# A nanobody against 5-carboxymethyl-2-hydroxymuconate isomerase

The site on this Burkholderiales enzyme, 5-carboxymethyl-2-hydroxymuconate isomerase, poses a mixed chemical problem. Its helices present alanines and other nonpolar residues beside lysine, arginine and glutamate, so a binder has to cover greasy surface without stranding charges away from water. Every structure here, and every gain, loss or tie, is estimated by computation rather than measured.

Target sequence: MPHFILHHSANLNELHVGRCLTAVNAALAASGHFEEIDIKSRAFQAEQFLVGVEARGRAFVAGTLSVLTGRSDDTRREMGAIALKALVSAIAPTSELHIQVSVEVVEIQRETYAKAVIAG

Starting nanobody: EVQLVESGGGVVQPGGSLRLSCAASGFTIRKFIMSWVRQAPGKGPEWVSSIIGRRGITYYADSVKGRFTISRDNSKNTLYLQMNSLRPEDTALYYCARESLQNVGYIDKSSQGTLVTVSS

The two are predicted to dock like this:
């Protein structure tokens, strides 16, 4: 733990997903809240999407950061802002799209989280 | 009363250095996203750099990476921007800004700005 999941609209042809995940993981690793190797990130493109009621000129990049319970509200606010700033900094500016970028921090119950390592 | 007061602008030759300062009062800079923004003549605002979190995680626009360094002194409640290897395209009005942790990209307070001119 943690897990970072990025969902984005399909109309972001110039989005560098690998750069986004790298920037987020690097910022989270530097934050002091996580062990570097535990940060696991992935991305999904929404094949069909809509922002509001118009199909054109609108896009989204939505992150979900899952963390174990036991952290304060202030720490979770910091984690979310750190991830969001990293994500926004990795997205090239454009005048052609209105891009909404967000990060939600969600909690996973520590008492029921199970993990194993398969070493090579 | 929340205030941001910047200083350190001026005229410098290409390749030169300047250090901008931004003194904050009425709030604790460690608890916010603190940013530098610039606006070149005839252009819209351009985000330059940010610092966030208790460990001071730094972020940079691609155009300034490796040349500019954002820092802060939490005991003096002061934000800094060290600008090295300055280029004519760095000429702009520079201002410091406070962003909310919950609404990244939204500037709720900014300084008036200090002019940096890079010319021979």
């Amino acid at each position: 733990m943690p897990h970072f999941i990025l969902h984005h609209s399909a109309n972001l042809n110039e989005l560098h997903v690998g750069r986004c995940l790298t920037a987020v993981n690097a910022a989270l690793a530097a934050s002091g809240h996580f062990e570097e190797i535990d940060i696991k990130s992935r991305a999904f493109q929404a094949e069909q999407f809509l922002v509001g009621v118009e199909a054109r000129g609108r896009a989204f990049v939505a992150g979900t950061l899952s963390v174990l319970t036991g952290r304060s509200d202030d720490t979770r606010r910091e984690m979310g802002a750190i991830a969001l700033k990293a994500l926004v900094s990795a997205i090239a500016p454009t005048s052609e799209l209105h891009i909404q970028v967000s990060v939600e921090v969600v909690e996973i119950q520590r008492e029921t989280y199970a993990k194993a390592v398969i070493a090579g | 009363e929340v205030q941001l007061v910047e200083s350190g602008g001026g005229v410098v030759q290409p390749g030169g250095s300047l250090r901008l300062s931004c003194a904050a009062s009425g709030f604790t800079i460690r608890k916010f996203i603190m940013s530098w923004v610039r606006q070149a003549p005839g252009k819209g605002p351009e985000w330059v750099s940010s610092i966030i979190g208790r460990r001071g995680i730094t972020y940079y626009a691609d155009s300034v990476k490796g040349r500019f360094t954002i820092s802060r002194d939490n005991s003096k409640n002061t934000l800094y921007l060290q600008m090295n290897s300055l280029r004519p395209e760095d000429t702009a009005l520079y201002y410091c800004a406070r962003e909310s942790l919950q609404n990244v990209g939204y500037i709720d307070k900014s300084s008036q700005g200090t002019l940096v001119t890079v010319s021979s």

Numbering is sequential along each chain and follows no antibody scheme. All mutations are in the binder, and each trial is compared with its parent, the best design so far.

## Binder positions 50 to 59 and the target helices

Trial 1 puts tryptophan in place of Ser50, which hydrogen-bonds to target Lys85. This likely makes the binder neither tighter nor looser, and the parent stays. The indole lies against target Lys85 and Ser89, while binder Trp47 loses touch with that lysine. New packing may simply offset what is lost.

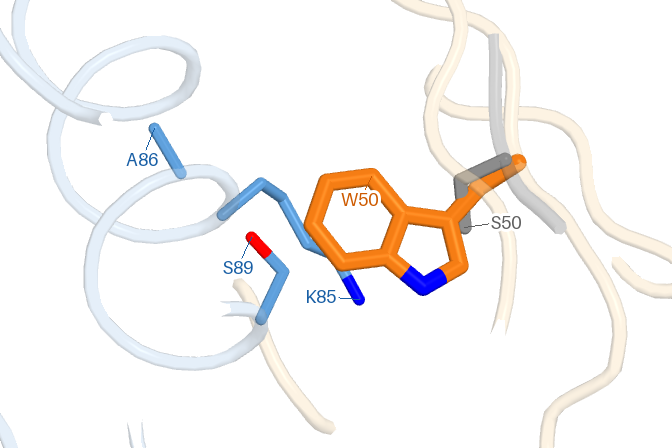
Tryptophan in place of Ser50, with the old side chain gray, the new one orange, and target Lys85, Ala86 and Ser89 blue. In every panel, a dashed line is a polar contact in that particular model; a bond that most other predictions lack is treated as absent in the text.

Trial 2 puts aspartate in place of Ser50, the partner of target Lys85, and phenylalanine in place of Ile57, which rests on target Ala27, Ala30 and Ser31. Swapping these in is predicted to leave a far weaker binder. No reliable pose emerges. The ring may crowd the helix, though either mutation could be responsible.

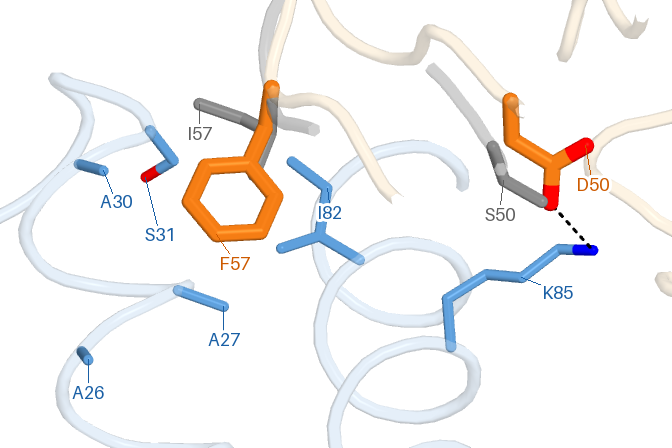
Aspartate 50 and phenylalanine 57 near target Ala27, Ala30, Ser31 and Lys85.

Trial 3 puts lysine in place of Gly53, which grazes target Glu78, and tyrosine in place of Arg54, whose backbone hydrogen-bonds to that glutamate. Against the parent, the computed outcome is strongly negative for binding. The nanobody cannot be placed with confidence, perhaps because its loop needs glycine's small size or flexibility.

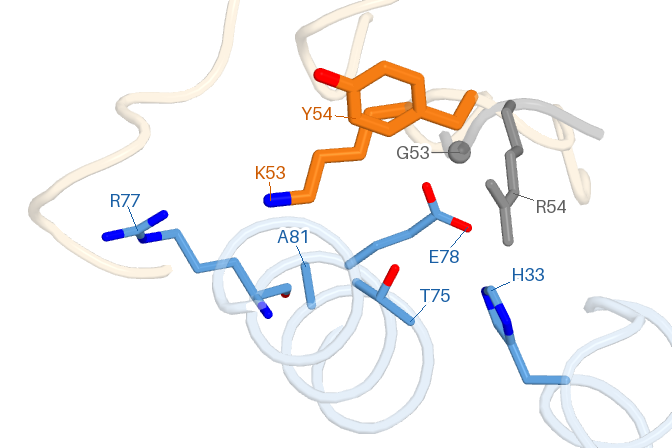
Lysine 53 and tyrosine 54, laid onto the parent's pose, near target His33, Arg77 and Glu78.

Trial 4 puts leucine in place of Ile52, which touches target Ala81 and Ile82, and glycine in place of Arg55, which covers target Ser31 and Gly32. Predicted affinity is lower than the parent's. Leucine meets target Ile82 and Lys85, but glycine makes no lasting contact, so the uncovered patch probably contributes.

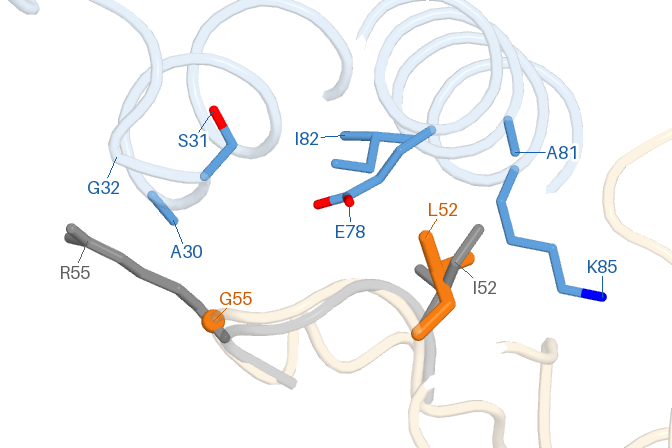
Leucine 52 and glycine 55 near target Ser31, Gly32, Ile82 and Lys85.

Trial 5 puts valine in place of Ile57 and tryptophan in place of Tyr59. The isoleucine touches target Ala27, Ala30 and Ser31; the tyrosine touches target Ala27, Lys85 and Ala86 and hydrogen-bonds to the Ile82 backbone. With both applied, modelled binding strengthens, and this variant becomes the parent.

Valine keeps the same partners, and tryptophan spans target Ile82, Lys85 and Ala86. Salt bridges from binder Asp62 to target Arg19 and from binder Glu99 to target Lys85 drop out. A better nonpolar fit may outweigh the lost polar bonds, but neither mutation can be credited alone.

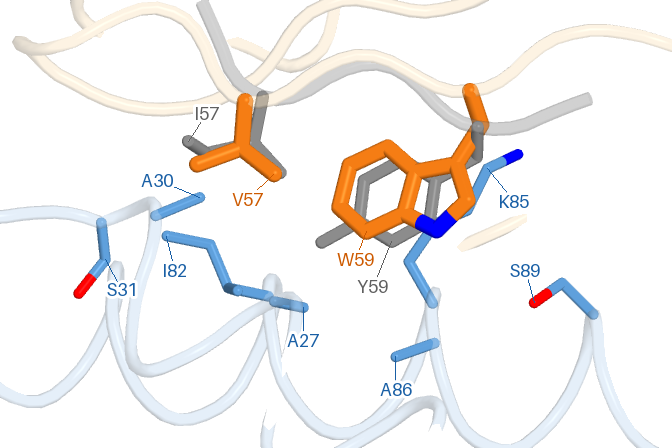
Valine 57 and tryptophan 59 near target Ala27, Ala30, Ile82, Lys85 and Ala86.

## Around target Ala81 and the turn at Gly32

Trial 6 puts leucine in place of Ile52, now against target Ile82 and Lys85, and isoleucine in place of Leu101, against target Arg77 and Ala81. The mutations are predicted to spare affinity without improving it, and are not kept. Leucine touches target Ala81 and Ile82, and isoleucine only Ala81. Binder Glu99 regains its salt bridge while binder Trp59 leaves target Ile82, changes that plausibly cancel.

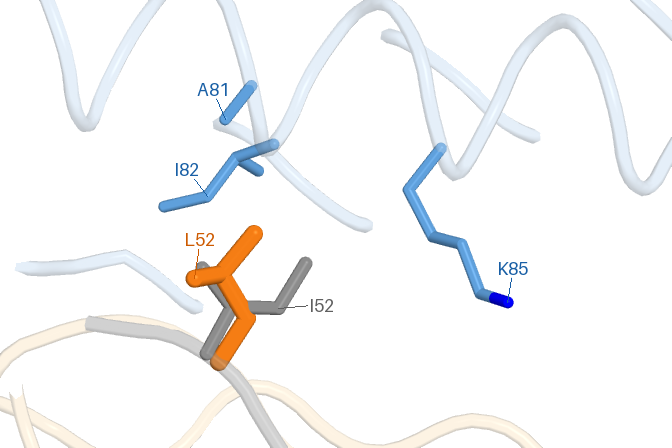
Leucine in place of Ile52 beside target Ala81, Ile82 and Lys85.

Trial 7 puts proline in place of Gly53, at the edge of target Glu78, and glycine in place of Val57, on target Ala27, Ala30 and Ser31. The pair likely makes a much looser binder. There is no dependable pose. Proline may distort the loop, and glycine removes a packing side chain.

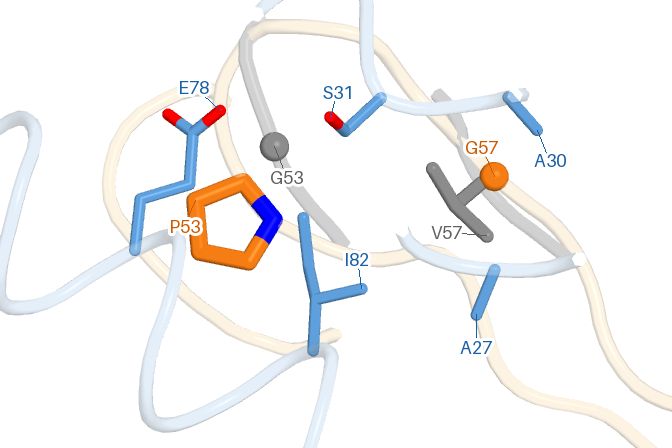
Proline 53 and glycine 57, laid onto the parent's pose, near target Ala27, Ala30 and Glu78.

Trial 8 puts glycine in place of Arg55 alone, removing the side chain that covers target Ser31 and Gly32. The swap is expected to leave a far weaker binder, with no settled pose. As in trial 4, the arginine seems to help seat this loop, although glycine's added flexibility could also matter.

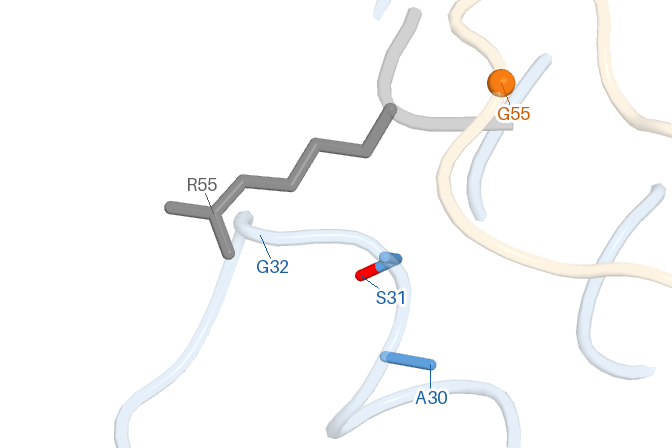
Glycine in place of Arg55, laid onto the parent's pose, beside target Ala30, Ser31 and Gly32.

Trial 9 puts phenylalanine in place of Val57, on target Ala27, Ala30 and Ser31, and glycine in place of Val104, which in the starting design touches target Ala81, Leu84 and Lys85. The computed outcome is sharply negative for binding. The complex has no trustworthy arrangement; crowding at one position, a cavity at the other, or both could explain it.

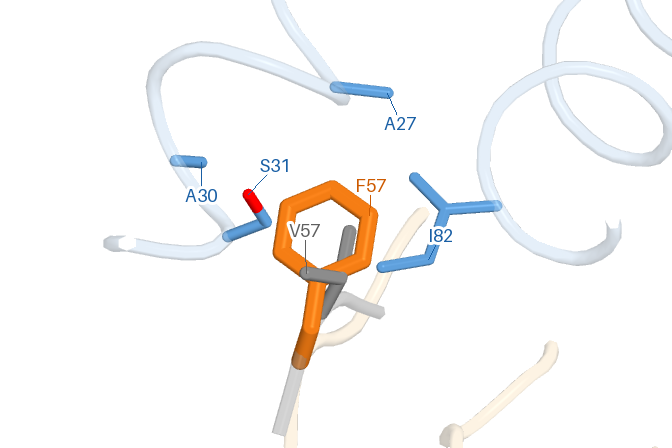
Phenylalanine in place of Val57 near target Ala27, Ala30, Ser31 and Ile82.

Trial 10 puts leucine in place of Arg55, over target Ser31 and Gly32, and valine in place of Leu101, on target Arg77 and Ala81. Modelled affinity is lower than the parent's. Leucine keeps the arginine's partners, while valine reaches only target Ala81 and binder Gln102 picks up target Arg77. These modest shifts do not clearly explain the decline.

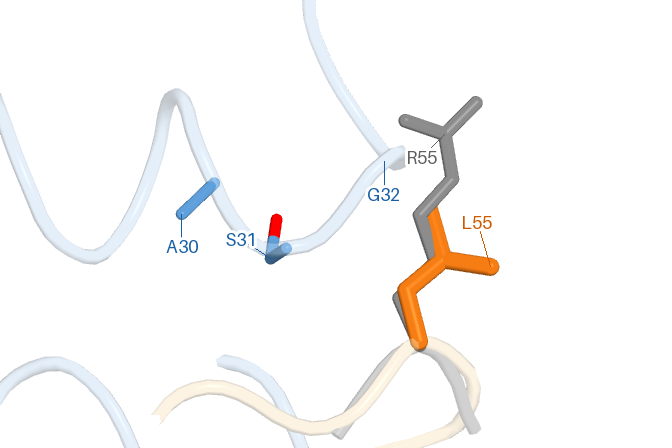
Leucine in place of Arg55 beside target Ala30, Ser31 and Gly32.

Trial 11 puts leucine in place of Arg55 and threonine in place of Val57, which between them cover target Ala27, Ala30, Ser31 and Gly32. With these applied, binding is expected to weaken greatly. No convincing pose remains. Since the same leucine allows a pose in trial 10, suspicion falls on threonine, which has valine's shape but brings a hydroxyl to a largely nonpolar patch.

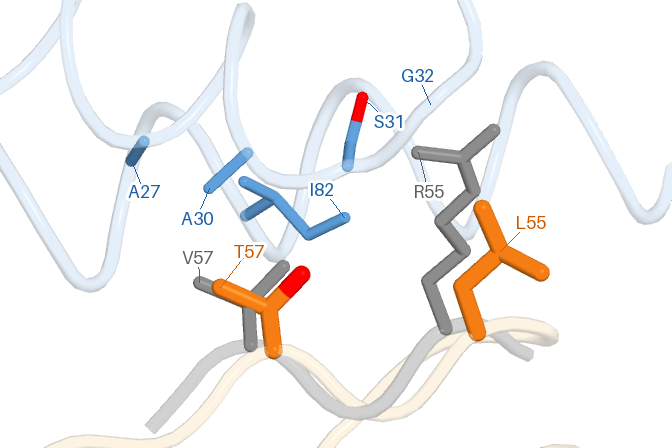
Leucine 55 and threonine 57 near target Ala27, Ala30, Ser31 and Gly32.

## The target helix from Arg77 to Ser89

Trial 12 puts phenylalanine in place of Leu101, which touches target Arg77 and Ala81. The mutation compromises predicted affinity. Yet the ring keeps both partners and adds target Glu78, and binder Glu99 regains its salt bridge. The contacts do not account for the loss.

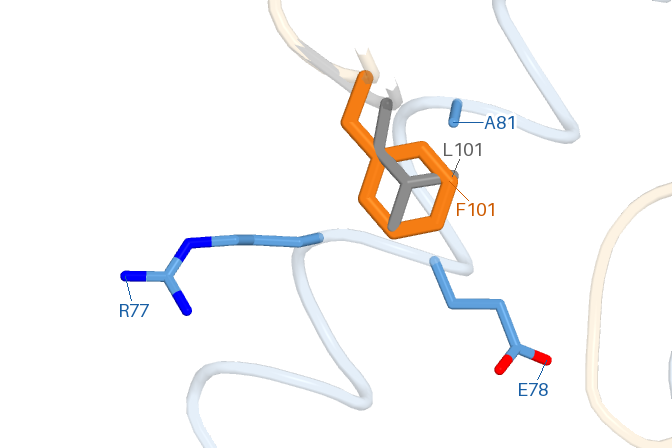
Phenylalanine in place of Leu101 beside target Arg77, Glu78 and Ala81.

Trial 13 puts glutamine in place of Arg55, over target Ser31 and Gly32, and aspartate in place of Trp59, across target Ile82, Lys85 and Ala86. This likely makes a looser binder. Glutamine keeps the arginine's contacts, aspartate hydrogen-bonds to target Ser89, and binder Ser50 loses its bond to target Lys85. Losing the broad indole surface is a plausible cause, though it is not isolated.

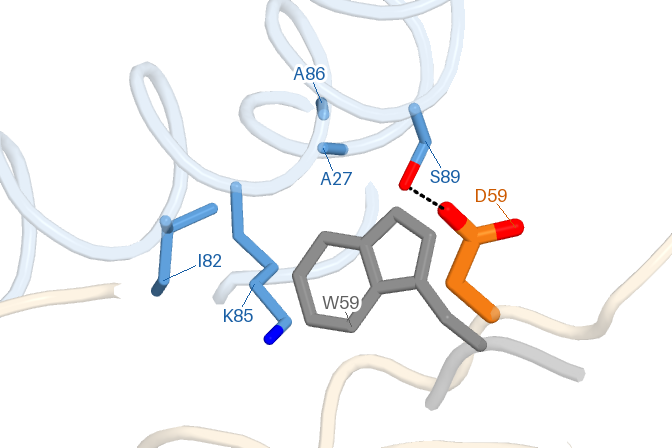
Aspartate in place of Trp59 near target Ile82, Lys85, Ala86 and Ser89.

Trial 14 puts tyrosine in place of Ile52, which touches target Ile82 and Lys85. Swapping it in is predicted to give a stronger binder, and it becomes the parent. Tyrosine lies along target Glu78, Ala81 and Ile82. Binder Glu99 again pairs with target Lys85, while binder Leu101 leaves target Ala81. That bridge also returns in variants that gain nothing, so the likelier cause is the ring's reach along the helix, beyond that of isoleucine or leucine.

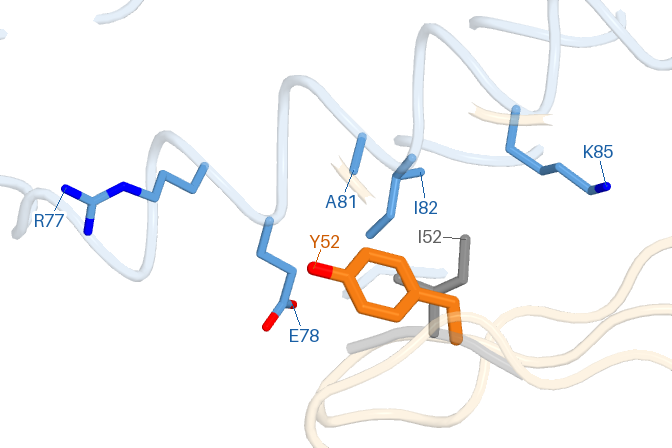
Tyrosine in place of Ile52 beside target Glu78, Ala81, Ile82 and Lys85.

## The alanine patch and the hydrogen bonds

Trial 15 puts methionine in place of Val57, which sits on target Ala27, Ala30 and Ser31. Against the parent, the computed outcome is heavily negative for binding, and no pose is assured. Methionine is also nonpolar, so its length and lack of branching are the probable trouble.

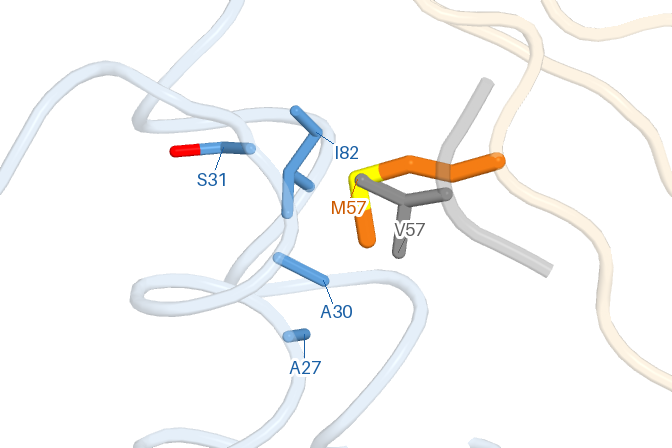
Methionine in place of Val57 near target Ala27, Ala30, Ser31 and Ile82.

Trial 16 puts glycine in place of Ser50, hydrogen-bonded to target Lys85, and lysine in place of Arg54, whose backbone bonds to target Glu78. Predicted affinity is lower than the parent's. Lysine preserves the backbone bond, whereas glycine holds no stable contact. The missing serine hydroxyl is the more evident suspect, although lysine may contribute.

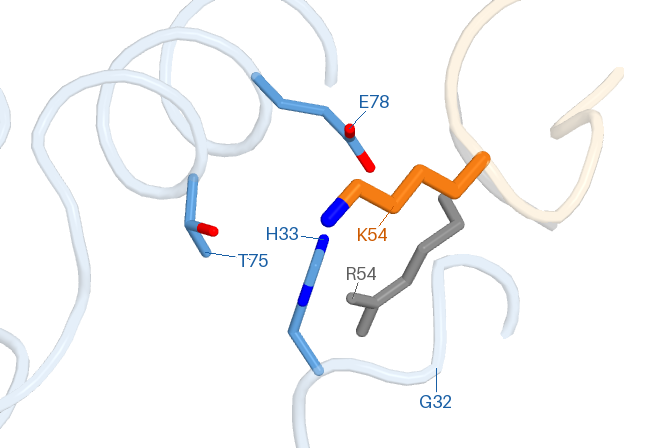
Lysine in place of Arg54 near target Gly32, His33, Thr75 and Glu78.

## The whole interface

The best design comes from trial 14 and carries tyrosine in place of Ile52, valine in place of Ile57 and tryptophan in place of Tyr59. It is predicted to bind far better than the start, with a confidently modelled interface.

Final nanobody: EVQLVESGGGVVQPGGSLRLSCAASGFTIRKFIMSWVRQAPGKGPEWVSSIYGRRGVTWYADSVKGRFTISRDNSKNTLYLQMNSLRPEDTALYYCARESLQNVGYIDKSSQGTLVTVSS

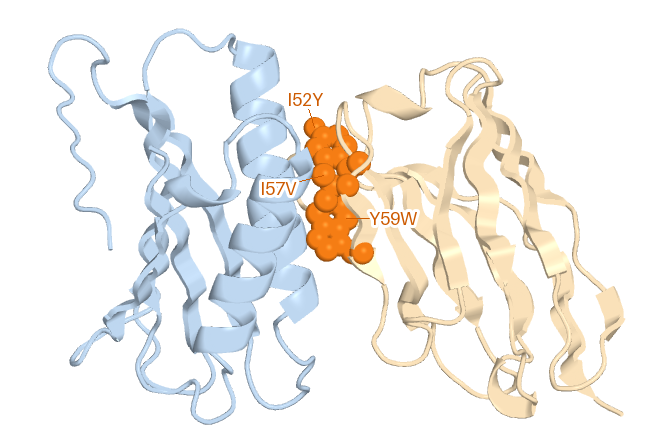
The final complex, with the target pale blue, the binder pale orange and side chains that differ from the start as orange spheres.

The predictions favor aromatic side chains at binder positions 52 and 59, lying along the helix around target Ile82, and a compact, branched, nonpolar residue at 57, facing target Ala27 and Ala30. They also favor keeping binder Arg55 over target Ser31 and Gly32, and binder Gly53 beside the backbone bond from position 54 to target Glu78. In the final model, target Lys85 receives a hydrogen bond from binder Ser50, a salt bridge from binder Glu99 and packing from binder Ile33, Trp47, Trp59 and Val104. Binder Asp62 pairs with target Arg19.

The clearest things to avoid, each tested alone, are methionine at binder position 57, glycine at 55 and phenylalanine at 101. Paired mutations argue more tentatively against aromatic, polar or absent side chains at 57, aspartate at 50 or 59, replacing the glycine at 53, and cutting 50 or 104 back to glycine.